# Designing an Antibody Against a DUF3168 Domain Protein from Paenibacillus

Target sequence: MFIDLKTDIRQALLNNAALFSLLEGPHVYPLVSPDASLKTYITFQEITNFDNNFASDKALSSEIHFHFDIWTPYNTGPIATEVDRTMEEQKFFRASAQDGYDSTSQSFRKILRYKTIKLGG

Starting antibody, heavy and light variable domains: VH: EVQLVQSGRGLVRPGGSLRLSCAASGFTFSSHAMSWVRQGPGMGLEWVSTIYRTPTLIYYVDSVKGRFTISRDNSKDTLFLHMTSLRAEDTAVYYCAKNEIYEDGPITSDSWGQGTLVTVSS VL: DIVMTQSPSTLSASVGDRVTITCRASQSIYNYLAWYQQKPGKAPKLLMYKASTLHTGVPSRFSGSGSGTEFTLTISSLQTDDFATYYCQKLVPPPYTFGPGTKVEIK

The two are predicted to dock like this:
């Protein structure tokens, strides 16, 4: 049975009241923000294990990865903490964290990646 | 046709326990979140609990935390509410509801069971 | 927690009247609001979600508007079938609190 984890993970983030308060609304979007005026928001995507799409389907089907971008002109730390808390509750483990800055939008960017070590059905 | 058929009425004493069931048909049960909503005599609707498809996503209203447990059996298309340490203020009609989760929007309760009366009295 | 209120608590109107019911949230919930209709002795019925999107099969005389903290449900021409209690519900974040309800009485 296929589970649409993207929808469930988005809902988990929206259900985090502390995160909702920090974002000042339901500002968690797949891929891109639909509102160019937003300054503080999260974008995310599910990453199929793209290094192994051609090798072994059993190894790939046991891992799912999520990529998050936190965008804000302010401090990314509190937002990242709540994303970590939510993803840990969903039995995901953080695979990487990277800081960045986008000079075009004058926003800090925090990149977070998570993985699960097994899929439940 | 979506149907949610609930267990029959319950009468329990304060401090007692009761398990409600809600049998689902007409949709893919395992693909939907499910909720319990209650209504006391002459009162408005009160959301009680929601269980998502993912078993780690379960939420309760504060007044029932630690006393009520929502669960689901996807092999039998059945939703449950296990209630313990029952109080007089838990007296209500309990509805189960099927939820839709939209990619770009909120969770909603688009189909409802017939309701189960739970009375907690001495 | 975000508090939900509704006004009026009770409303009397005649068939054919335009009826407006207001729901307010103590903090912005954007458009994460649903409306339900409940008739005596019956389970609630979903009318609309995302504040203004009509649920399948709901008559077009029902409409919703608003975002943020203030929302309205409008019945453009009240019918005898519309005698009921109406509830809003916030849908983000949990708890998924209902408003206290507005009873619409037909005279």
């Amino acid at each position: 049975m296929f589970i649409d984890l993207k929808t469930d993970i988005r809902q988990a983030l929206l259900n985090n009241a502390a995160l909702f308060s920090l974002l000042e609304g339901p500002h968690v979007y797949p891929l891109v923000s639909p509102d160019a005026s937003l300054k503080t928001y999260i974008t995310f995507q599910e990453i199929t294990n793209f290094d192994n799409n051609f090798a072994s389907d059993k190894a790939l089907s046991s891992e799912i990865h999520f990529h998050f971008d936190i965008w804000t002109p302010y401090n990314t730390g509190p937002i990242a903490t709540e994303v970590d808390r939510t993803m840990e509750e969903q039995k995901f483990f953080r695979a990487s964290a990277q800081d960045g800055y986008d000079s075009t939008s004058q926003s800090f960017r925090k990149i977070l990646r998570y993985k699960t070590i097994k899929l439940g059905g | 046709e979506v149907q949610l058929v609930q267990s029959g009425r319950g009468l329990v004493r304060p401090g007692g326990s009761l398990r409600l069931s809600c049998a689902a048909s007409g949709f893919t049960f395992s693909s939907h979140a499910m909720s319990w909503v209650r209504q006391g005599p002459g009162m408005g609707l009160e959301w009680v609990s929601t269980i998502y498809r993912t078993p780690t996503l379960i939420y309760y209203v504060d007044s029932v935390k630690g006393r009520f447990t929502i669960s689901r059996d996807n092999s039998k298309d059945t939703l449950f509410l296990h209630m313990t340490s029952l109080r007089a203020e838990d007296t209500a009609v309990y509805y189960c509801a099927k939820n839709e989760i939209y990619e770009d929007g909120p969770i909603t309760s688009d189909s409802w069971g017939q309701g189960t009366l739970v009375t907690v009295s001495s | 927690d975000i508090v939900m209120t509704q006004s009026p608590s009770t409303l009397s109107a005649s068939v054919g009247d335009r009826v407006t019911i207001t729901c307010r949230a103590s903090q912005s919930i954007y458009n994460y609001l649903a409306w339900y209709q409940q008739k005596p002795g019956k389970a609630p019925k979903l009318l609309m979600y995302k504040a203004s999107t009509l649920h399948t099969g709901v008559p077009s005389r029902f409409s919703g508007s608003g975002s943020g903290t203030e929302f309205t449900l409008t019945i453009s021409s009240l019918q005898t079938d519309d005698f009921a209690t109406y509830y809003c519900q916030k849908l983000v974040p949990p708890p998924y609190t209902f408003g206290p309800g507005t009873k619409v009485e037909i005279k």

The target is a DUF3168 domain-containing protein from Paenibacillus. The site is mostly helical: Leu5 to Ala12, Leu14, Asn15 and Phe20, then Glu89 and Gln90. Asp4, Pro26 and His27 lie in loops and Pro30 in a strand. The site mixes acids (Asp4, Asp8), a base (Arg10) and greasy patches.

In the starting model, heavy CDR-H2 lies over Asp4, Asp8, Asn15 and Gln90, heavy CDR-H3 reaches Thr7, and the light chain covers Asn15, Phe20 and Pro26. Antibody residues are labelled heavy or light and numbered sequentially along each chain; unlabelled residues belong to the target.

Nothing here is measured in a laboratory: the structures are computed, and each effect is judged by a structure prediction model's own score for the interface. Whether any of these antibodies really binds is unknown. Each candidate is compared with the parent, the best design so far.

## 1. Light Tyr30 to His

Light Tyr30 to His, in CDR-L1, is expected to leave binding about as it is. The parent, here the starting antibody, is kept. Tyr30 hydrogen-bonds to His27 and to the backbone of Glu24, and packs against Gly25, Pro26 and His27. His30 keeps only the Pro26 contact. Those extra contacts may therefore contribute little to the predicted binding.

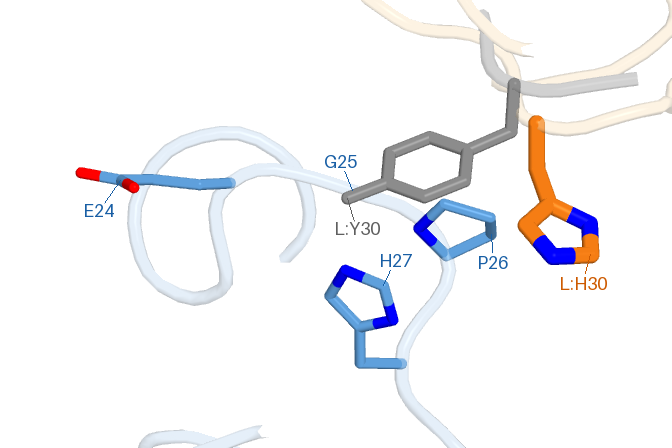
Light Tyr30 to His, with the old side chain in gray, the new one in orange, and target residues Glu24, Gly25, Pro26 and His27 in blue. Throughout, dashed lines are the polar contacts of just the one model drawn; the text counts only contacts that most of the models share.

## 2. Heavy Arg53 to Lys

There is reason to expect that heavy Arg53 to Lys, in CDR-H2, makes binding to the target stronger. The substitution is carried into the parent. Arg53 hydrogen-bonds to the backbone of Asp4 and forms a salt bridge with Asp8. Lys53 keeps the Asp4 bond, packs against Asp8 and hydrogen-bonds to it through its own backbone. Both side chains are positive, as suits two nearby acids, so charge alone does not explain the gain; lysine's smaller charged group may fit better.

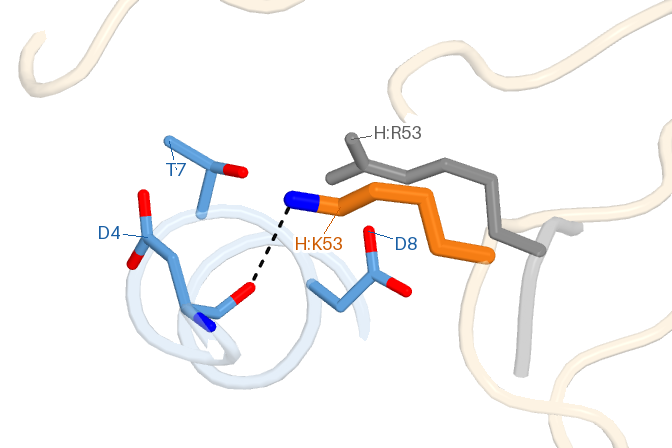
Heavy Arg53 to Lys, with target residues Asp4, Thr7 and Asp8.

## 3. Heavy Asp104 to Gln

In this binder, heavy Asp104 to Gln, in CDR-H3, is predicted to reduce binding. The parent stays unchanged. Both residues hydrogen-bond to Arg10 through their backbone and pack on Pro30. Elsewhere, light Pro93 exchanges a contact with Phe20 for one with Ala17. What the substitution removes is a negative charge near the positive Arg10, a plausible reason for the loss.

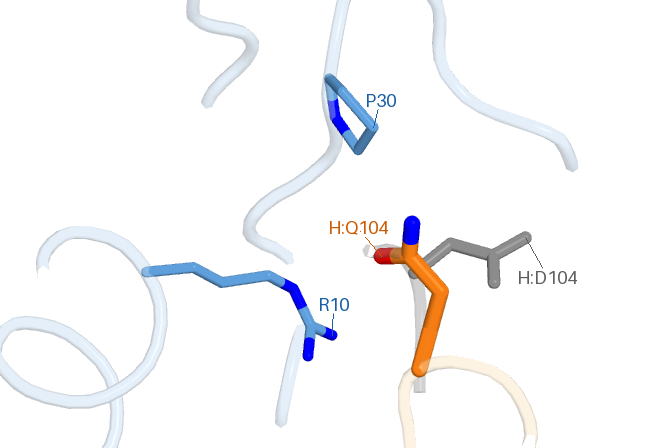
Heavy Asp104 to Gln, with target residues Arg10 and Pro30.

## 4. Heavy Leu57 to Asn, heavy Ile107 to Leu, light Tyr30 to Phe

Flagging heavy Leu57 to Asn, heavy Ile107 to Leu and light Tyr30 to Phe together — predicted to be looser than the parent, which is retained. In CDR-H2, Leu57 packs on Asp8, Ala12 and Gln90; Asn57 contacts only Gln90, now with a hydrogen bond. Residue 107 stays at the margin near Gln11 in either form. Light Phe30 keeps Pro26, loses His27 and reaches Phe20 and Gly25. Heavy Glu103 also loses its salt bridge with Lys6. Polar asparagine may replace leucine's greasy packing poorly, but the three effects cannot be separated here.

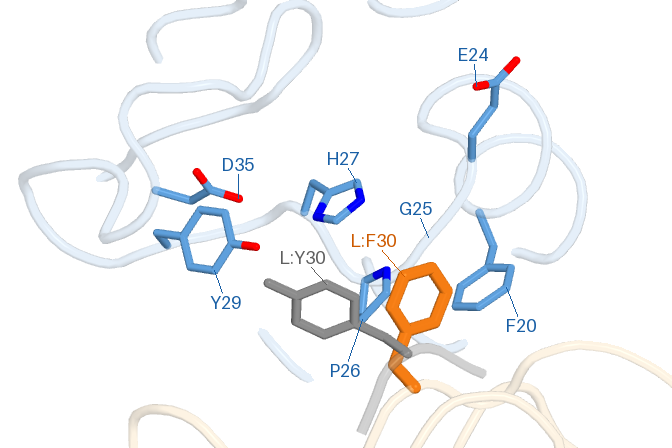
Light Tyr30 to Phe, with target residues including Phe20, Gly25, Pro26 and His27.

## 5. Heavy Asp104 to Tyr, light Tyr32 to Phe, light Pro93 to Arg

With heavy Asp104 to Tyr, light Tyr32 to Phe and light Pro93 to Arg in place, the binder is predicted to underperform the parent, which stands. Heavy Tyr104 keeps the backbone bond to Arg10 and the packing on Pro30. Light Phe32 still packs on Leu14 and Pro26 but, lacking a hydroxyl, loses the hydrogen bond to Arg10. Light Arg93 keeps Asn15 and gives up greasy Phe20. The lost hydroxyl may contribute, though the shares of the three substitutions remain unknown.

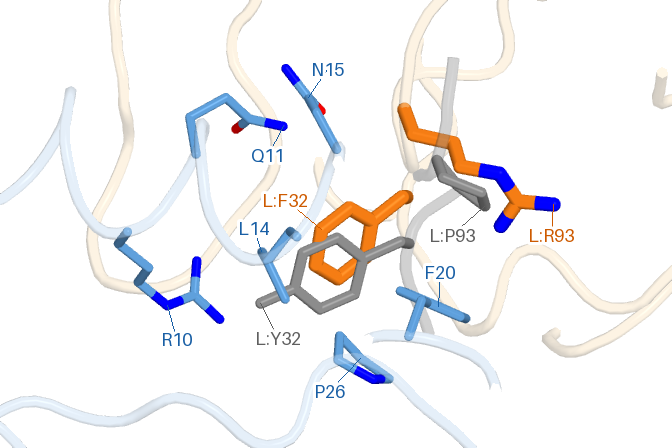
Light Tyr32 to Phe and light Pro93 to Arg, with target residues including Arg10, Leu14, Asn15 and Phe20.

## 6. Heavy Thr56 to Tyr, heavy Asp104 to His, heavy Ile107 to Phe

Heavy Thr56 to Tyr, heavy Asp104 to His and heavy Ile107 to Phe are together expected to weaken binding, so none is adopted. Thr56 hydrogen-bonds to Gln90 and packs on Lys91; Tyr56 packs on both but loses the bond. Asp104 gives up its backbone bond to Arg10 and its packing on Pro30, leaving His104 with only marginal contact. Phe107 has no steady contact. Replacing an acid near Arg10 may hurt again, but the combination hides each share.

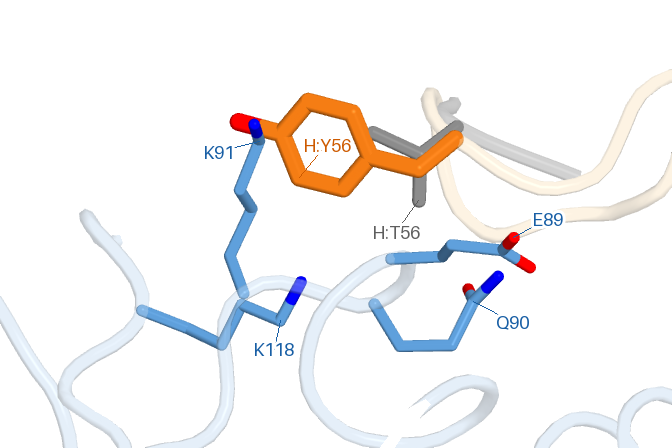
Heavy Thr56 to Tyr, with target residues Glu89, Gln90, Lys91 and Lys118.

## 7. Heavy Thr54 to Ile, light Tyr30 to His, light Pro94 to Leu

There is reason to expect that heavy Thr54 to Ile, light Tyr30 to His and light Pro94 to Leu jointly make binding stronger. All three enter the parent. In CDR-H2, Thr54 bonds to Asp8 through both side chain and backbone; Ile54 keeps the backbone bond and packs on Leu5, Asp8 and Ile9. Light His30 retains Pro26. Light Leu94, in CDR-L3, still packs on Asn15 and adds a backbone-to-backbone hydrogen bond with it. A greasy side chain beside Leu5 and Ile9 is a likely contributor, though it is not isolated.

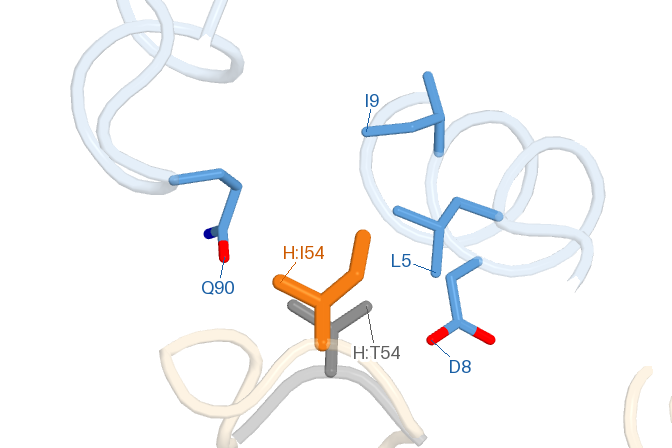
Heavy Thr54 to Ile, with target residues Leu5, Asp8, Ile9 and Gln90.

## 8. Light Ser28 to Gly, light Leu94 to Val

In this binder, light Ser28 to Gly with light Leu94 to Val is predicted to boost binding, and both substitutions join the parent. Residue 28, in CDR-L1, only grazes Phe20 in either form. Val94 still packs on Asn15, and its backbone still hydrogen-bonds to that residue. Heavy Tyr52 loses a hydrogen bond to Asn15, so the contacts do not explain the gain.

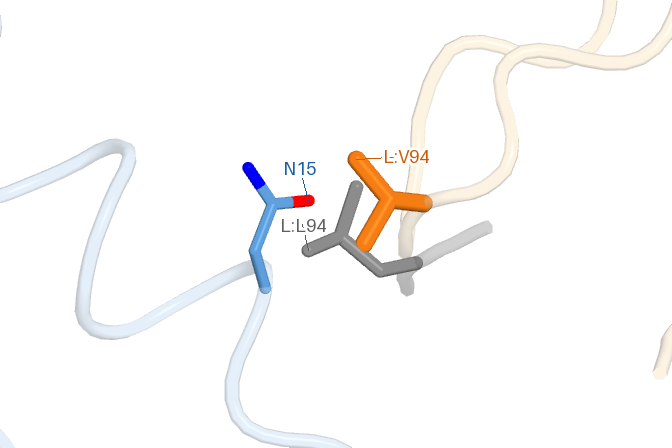
Light Leu94 to Val, with target residue Asn15.

## 9. Heavy Tyr102 to Leu

Flagging heavy Tyr102 to Leu, in CDR-H3 — predicted to be indistinguishable from the parent, which is kept. Tyr102 sits at the edge of Arg10, and Leu102 is just as marginal, near Thr7 and Arg10. Heavy Glu103 now lies close to Asp4, a like charge. With so little contact before or after, a small effect is unsurprising.

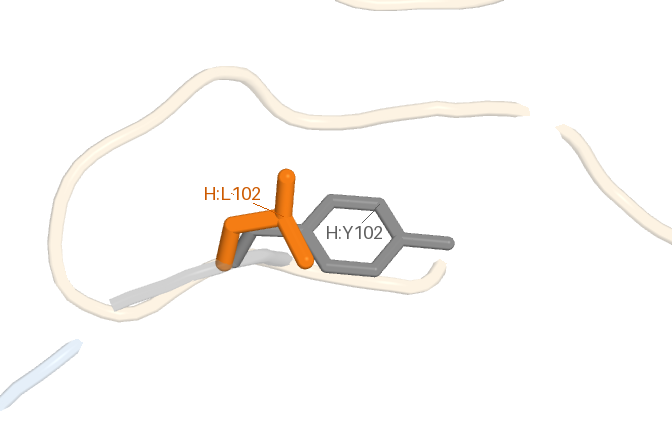
Heavy Tyr102 to Leu, with no target residue close enough to be drawn.

## 10. Heavy Tyr59 to Phe, light Val92 to Leu

With heavy Tyr59 to Phe and light Val92 to Leu in place, the binder is predicted to underperform the parent, which remains. Heavy residue 59 packs on Asn15 in both forms, and light residue 92 on Leu14 and Phe20. The losses lie elsewhere: light Pro93 leaves Asn15 and Phe20, and the salt bridge from heavy Glu103 to Lys6 disappears. The larger leucine may disturb neighbouring Pro93, but the pair is not separated.

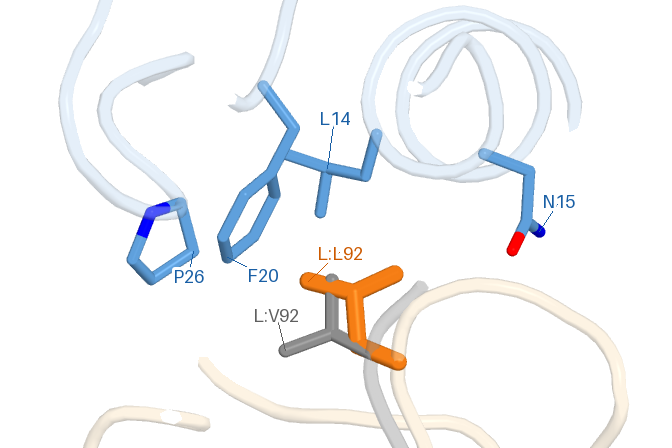
Light Val92 to Leu, with target residues Leu14, Asn15, Phe20 and Pro26.

## 11. Heavy Asp104 to Gln, light Val94 to Leu

Heavy Asp104 to Gln and light Val94 to Leu are together expected to weaken binding; the parent is unchanged. Asp104 now only grazes Arg10, whereas Gln104 packs on Pro30. Light Leu94 holds Asn15 much as Val94 does. Heavy Glu103 loses its salt bridge with Lys6, and heavy Gly105 its backbone bond to Arg10. Losing the acid near Arg10 may again matter, but light residue 94 changes too.

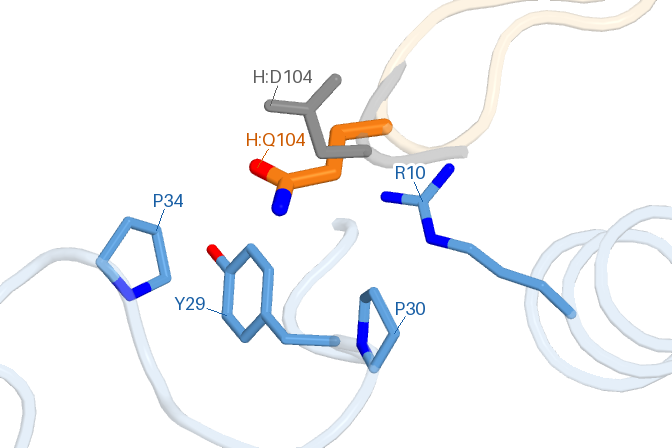
Heavy Asp104 to Gln, with target residues Arg10, Tyr29, Pro30 and Pro34.

## 12. Heavy Lys53 to Ala, heavy Ile101 to Pro, light Pro93 to Ile

There is reason to expect that heavy Lys53 to Ala, heavy Ile101 to Pro and light Pro93 to Ile together make binding much weaker. None is adopted. Ala53 keeps only the backbone bond to Asp8, losing the bond to Asp4. Pro101 retains Thr7 but not Gln11. Light Ile93 leaves Asn15 for Ala17 and gains a backbone bond with Leu14. The whole predicted pose also shifts. Removing a positive charge beside two acids is a likely factor, though its share is unknown.

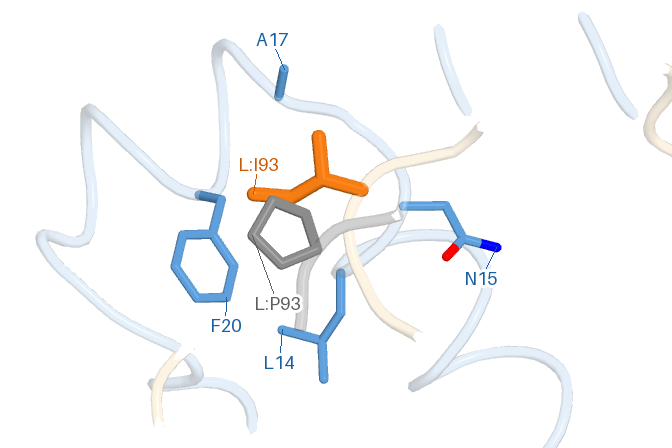
Light Pro93 to Ile, with target residues Leu14, Asn15, Ala17 and Phe20.

## 13. Heavy Lys53 to Arg, heavy Ile107 to Leu, light His30 to Tyr

In this binder, heavy Lys53 to Arg, heavy Ile107 to Leu and light His30 to Tyr are together predicted to reduce binding, and the parent stays. Arg53 keeps lysine's contacts and adds a hydrogen bond to Thr7 and a salt bridge with Asp8. Leu107 remains marginal near Gln11, and light Tyr30 packs on Pro26 as His30 does. The contacts look richer, so they do not explain the loss.

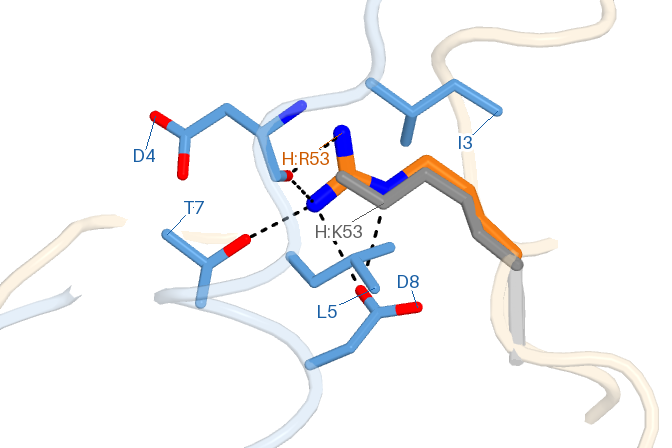
Heavy Lys53 to Arg, with target residues including Asp4, Thr7 and Asp8.

## 14. Heavy Leu57 to Thr

Flagging heavy Leu57 to Thr — predicted to be looser than the parent, which is retained. Leu57 packs on Asp8, Ala12 and Gln90; Thr57 has only a hydrogen bond to Gln90, while neighbouring heavy Thr56 loses its own bond there. This substitution stands alone, so the effect belongs to position 57. Threonine's smaller, more polar side chain probably cannot replace leucine's greasy packing.

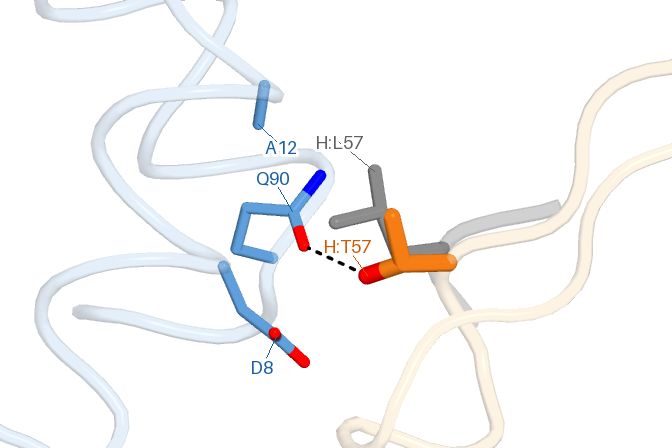
Heavy Leu57 to Thr, with target residues Asp8, Ala12 and Gln90.

## 15. Heavy Asp104 to Gln, light Val94 to Leu, light Tyr96 to Phe

With heavy Asp104 to Gln, light Val94 to Leu and light Tyr96 to Phe in place, the binder is predicted to match the parent, which is kept. Gln104 and Leu94 make the same contacts as in candidate 11. Phe96, without a hydroxyl, loses the hydrogen bond to Asn15 and most of its contact there, while heavy Tyr52 gains bonds to Gln11 and Asn15. Adding Phe96 seems to offset the loss predicted for candidate 11, but the contacts do not settle why.

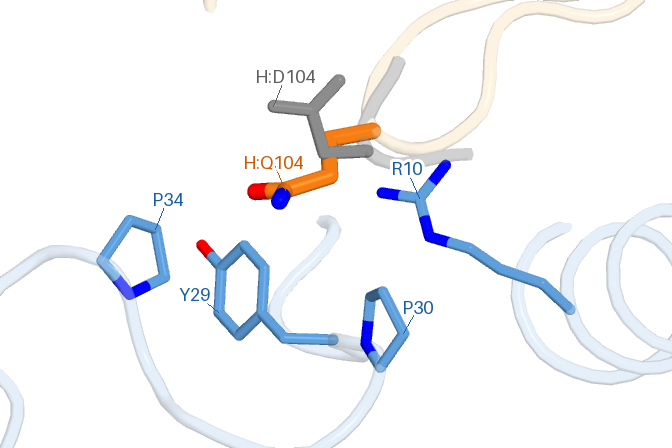
Heavy Asp104 to Gln, with target residues Arg10, Tyr29, Pro30 and Pro34.

## The best design

The best design is the parent established at candidate 8. It carries heavy Lys53 and Ile54, and light Gly28, His30 and Val94. Its binding is predicted to be far stronger than that of the starting antibody.

Final antibody, heavy and light variable domains: VH: EVQLVQSGRGLVRPGGSLRLSCAASGFTFSSHAMSWVRQGPGMGLEWVSTIYKIPTLIYYVDSVKGRFTISRDNSKDTLFLHMTSLRAEDTAVYYCAKNEIYEDGPITSDSWGQGTLVTVSS VL: DIVMTQSPSTLSASVGDRVTITCRASQGIHNYLAWYQQKPGKAPKLLMYKASTLHTGVPSRFSGSGSGTEFTLTISSLQTDDFATYYCQKLVPVPYTFGPGTKVEIK

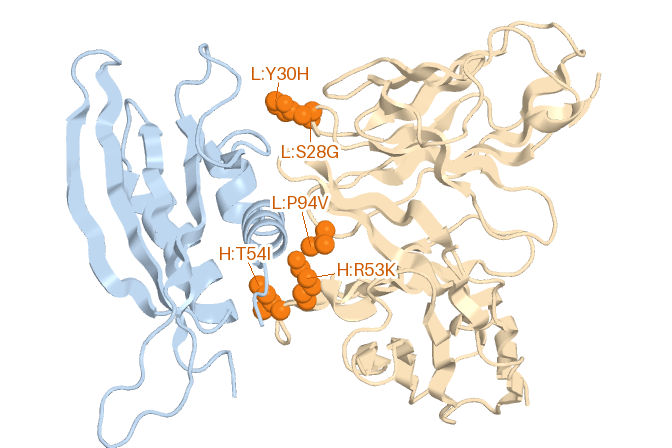
The whole final complex, with the target in pale blue, the binder in pale orange, and the side chains that differ from the start as orange spheres.

## What this target wants from a binder

The predictions favor a CDR-H2 that pairs positive charge with greasy packing. At heavy 53, lysine is favored over arginine beside Asp4 and Asp8; alanine appears only in a much weaker combination. At heavy 54, isoleucine suits Leu5 and Ile9, although it arrives with other substitutions. At heavy 57, leucine is best supported: threonine alone is predicted to weaken binding, and asparagine does no better in combination.

In CDR-H3, an acid at heavy 104 is favored near Arg10. Glutamine alone is predicted to cost binding, though one combination containing it breaks even. Heavy 102 appears tolerant.

On the light chain, a modest nonpolar residue at 94 is favored against Asn15, with valine and leucine not cleanly separated. Position 30 accepts histidine or tyrosine in the starting antibody. Proline at 93 is the safer choice, since arginine and isoleucine appear only in weaker combinations. Tyr32, which bonds to Arg10, is worth keeping but is never tested alone.

The predictions advise against polar replacements at heavy 57 and loss of charge at heavy 53. They also warn against counting contacts: candidate 13 gains several and is still predicted to bind less well.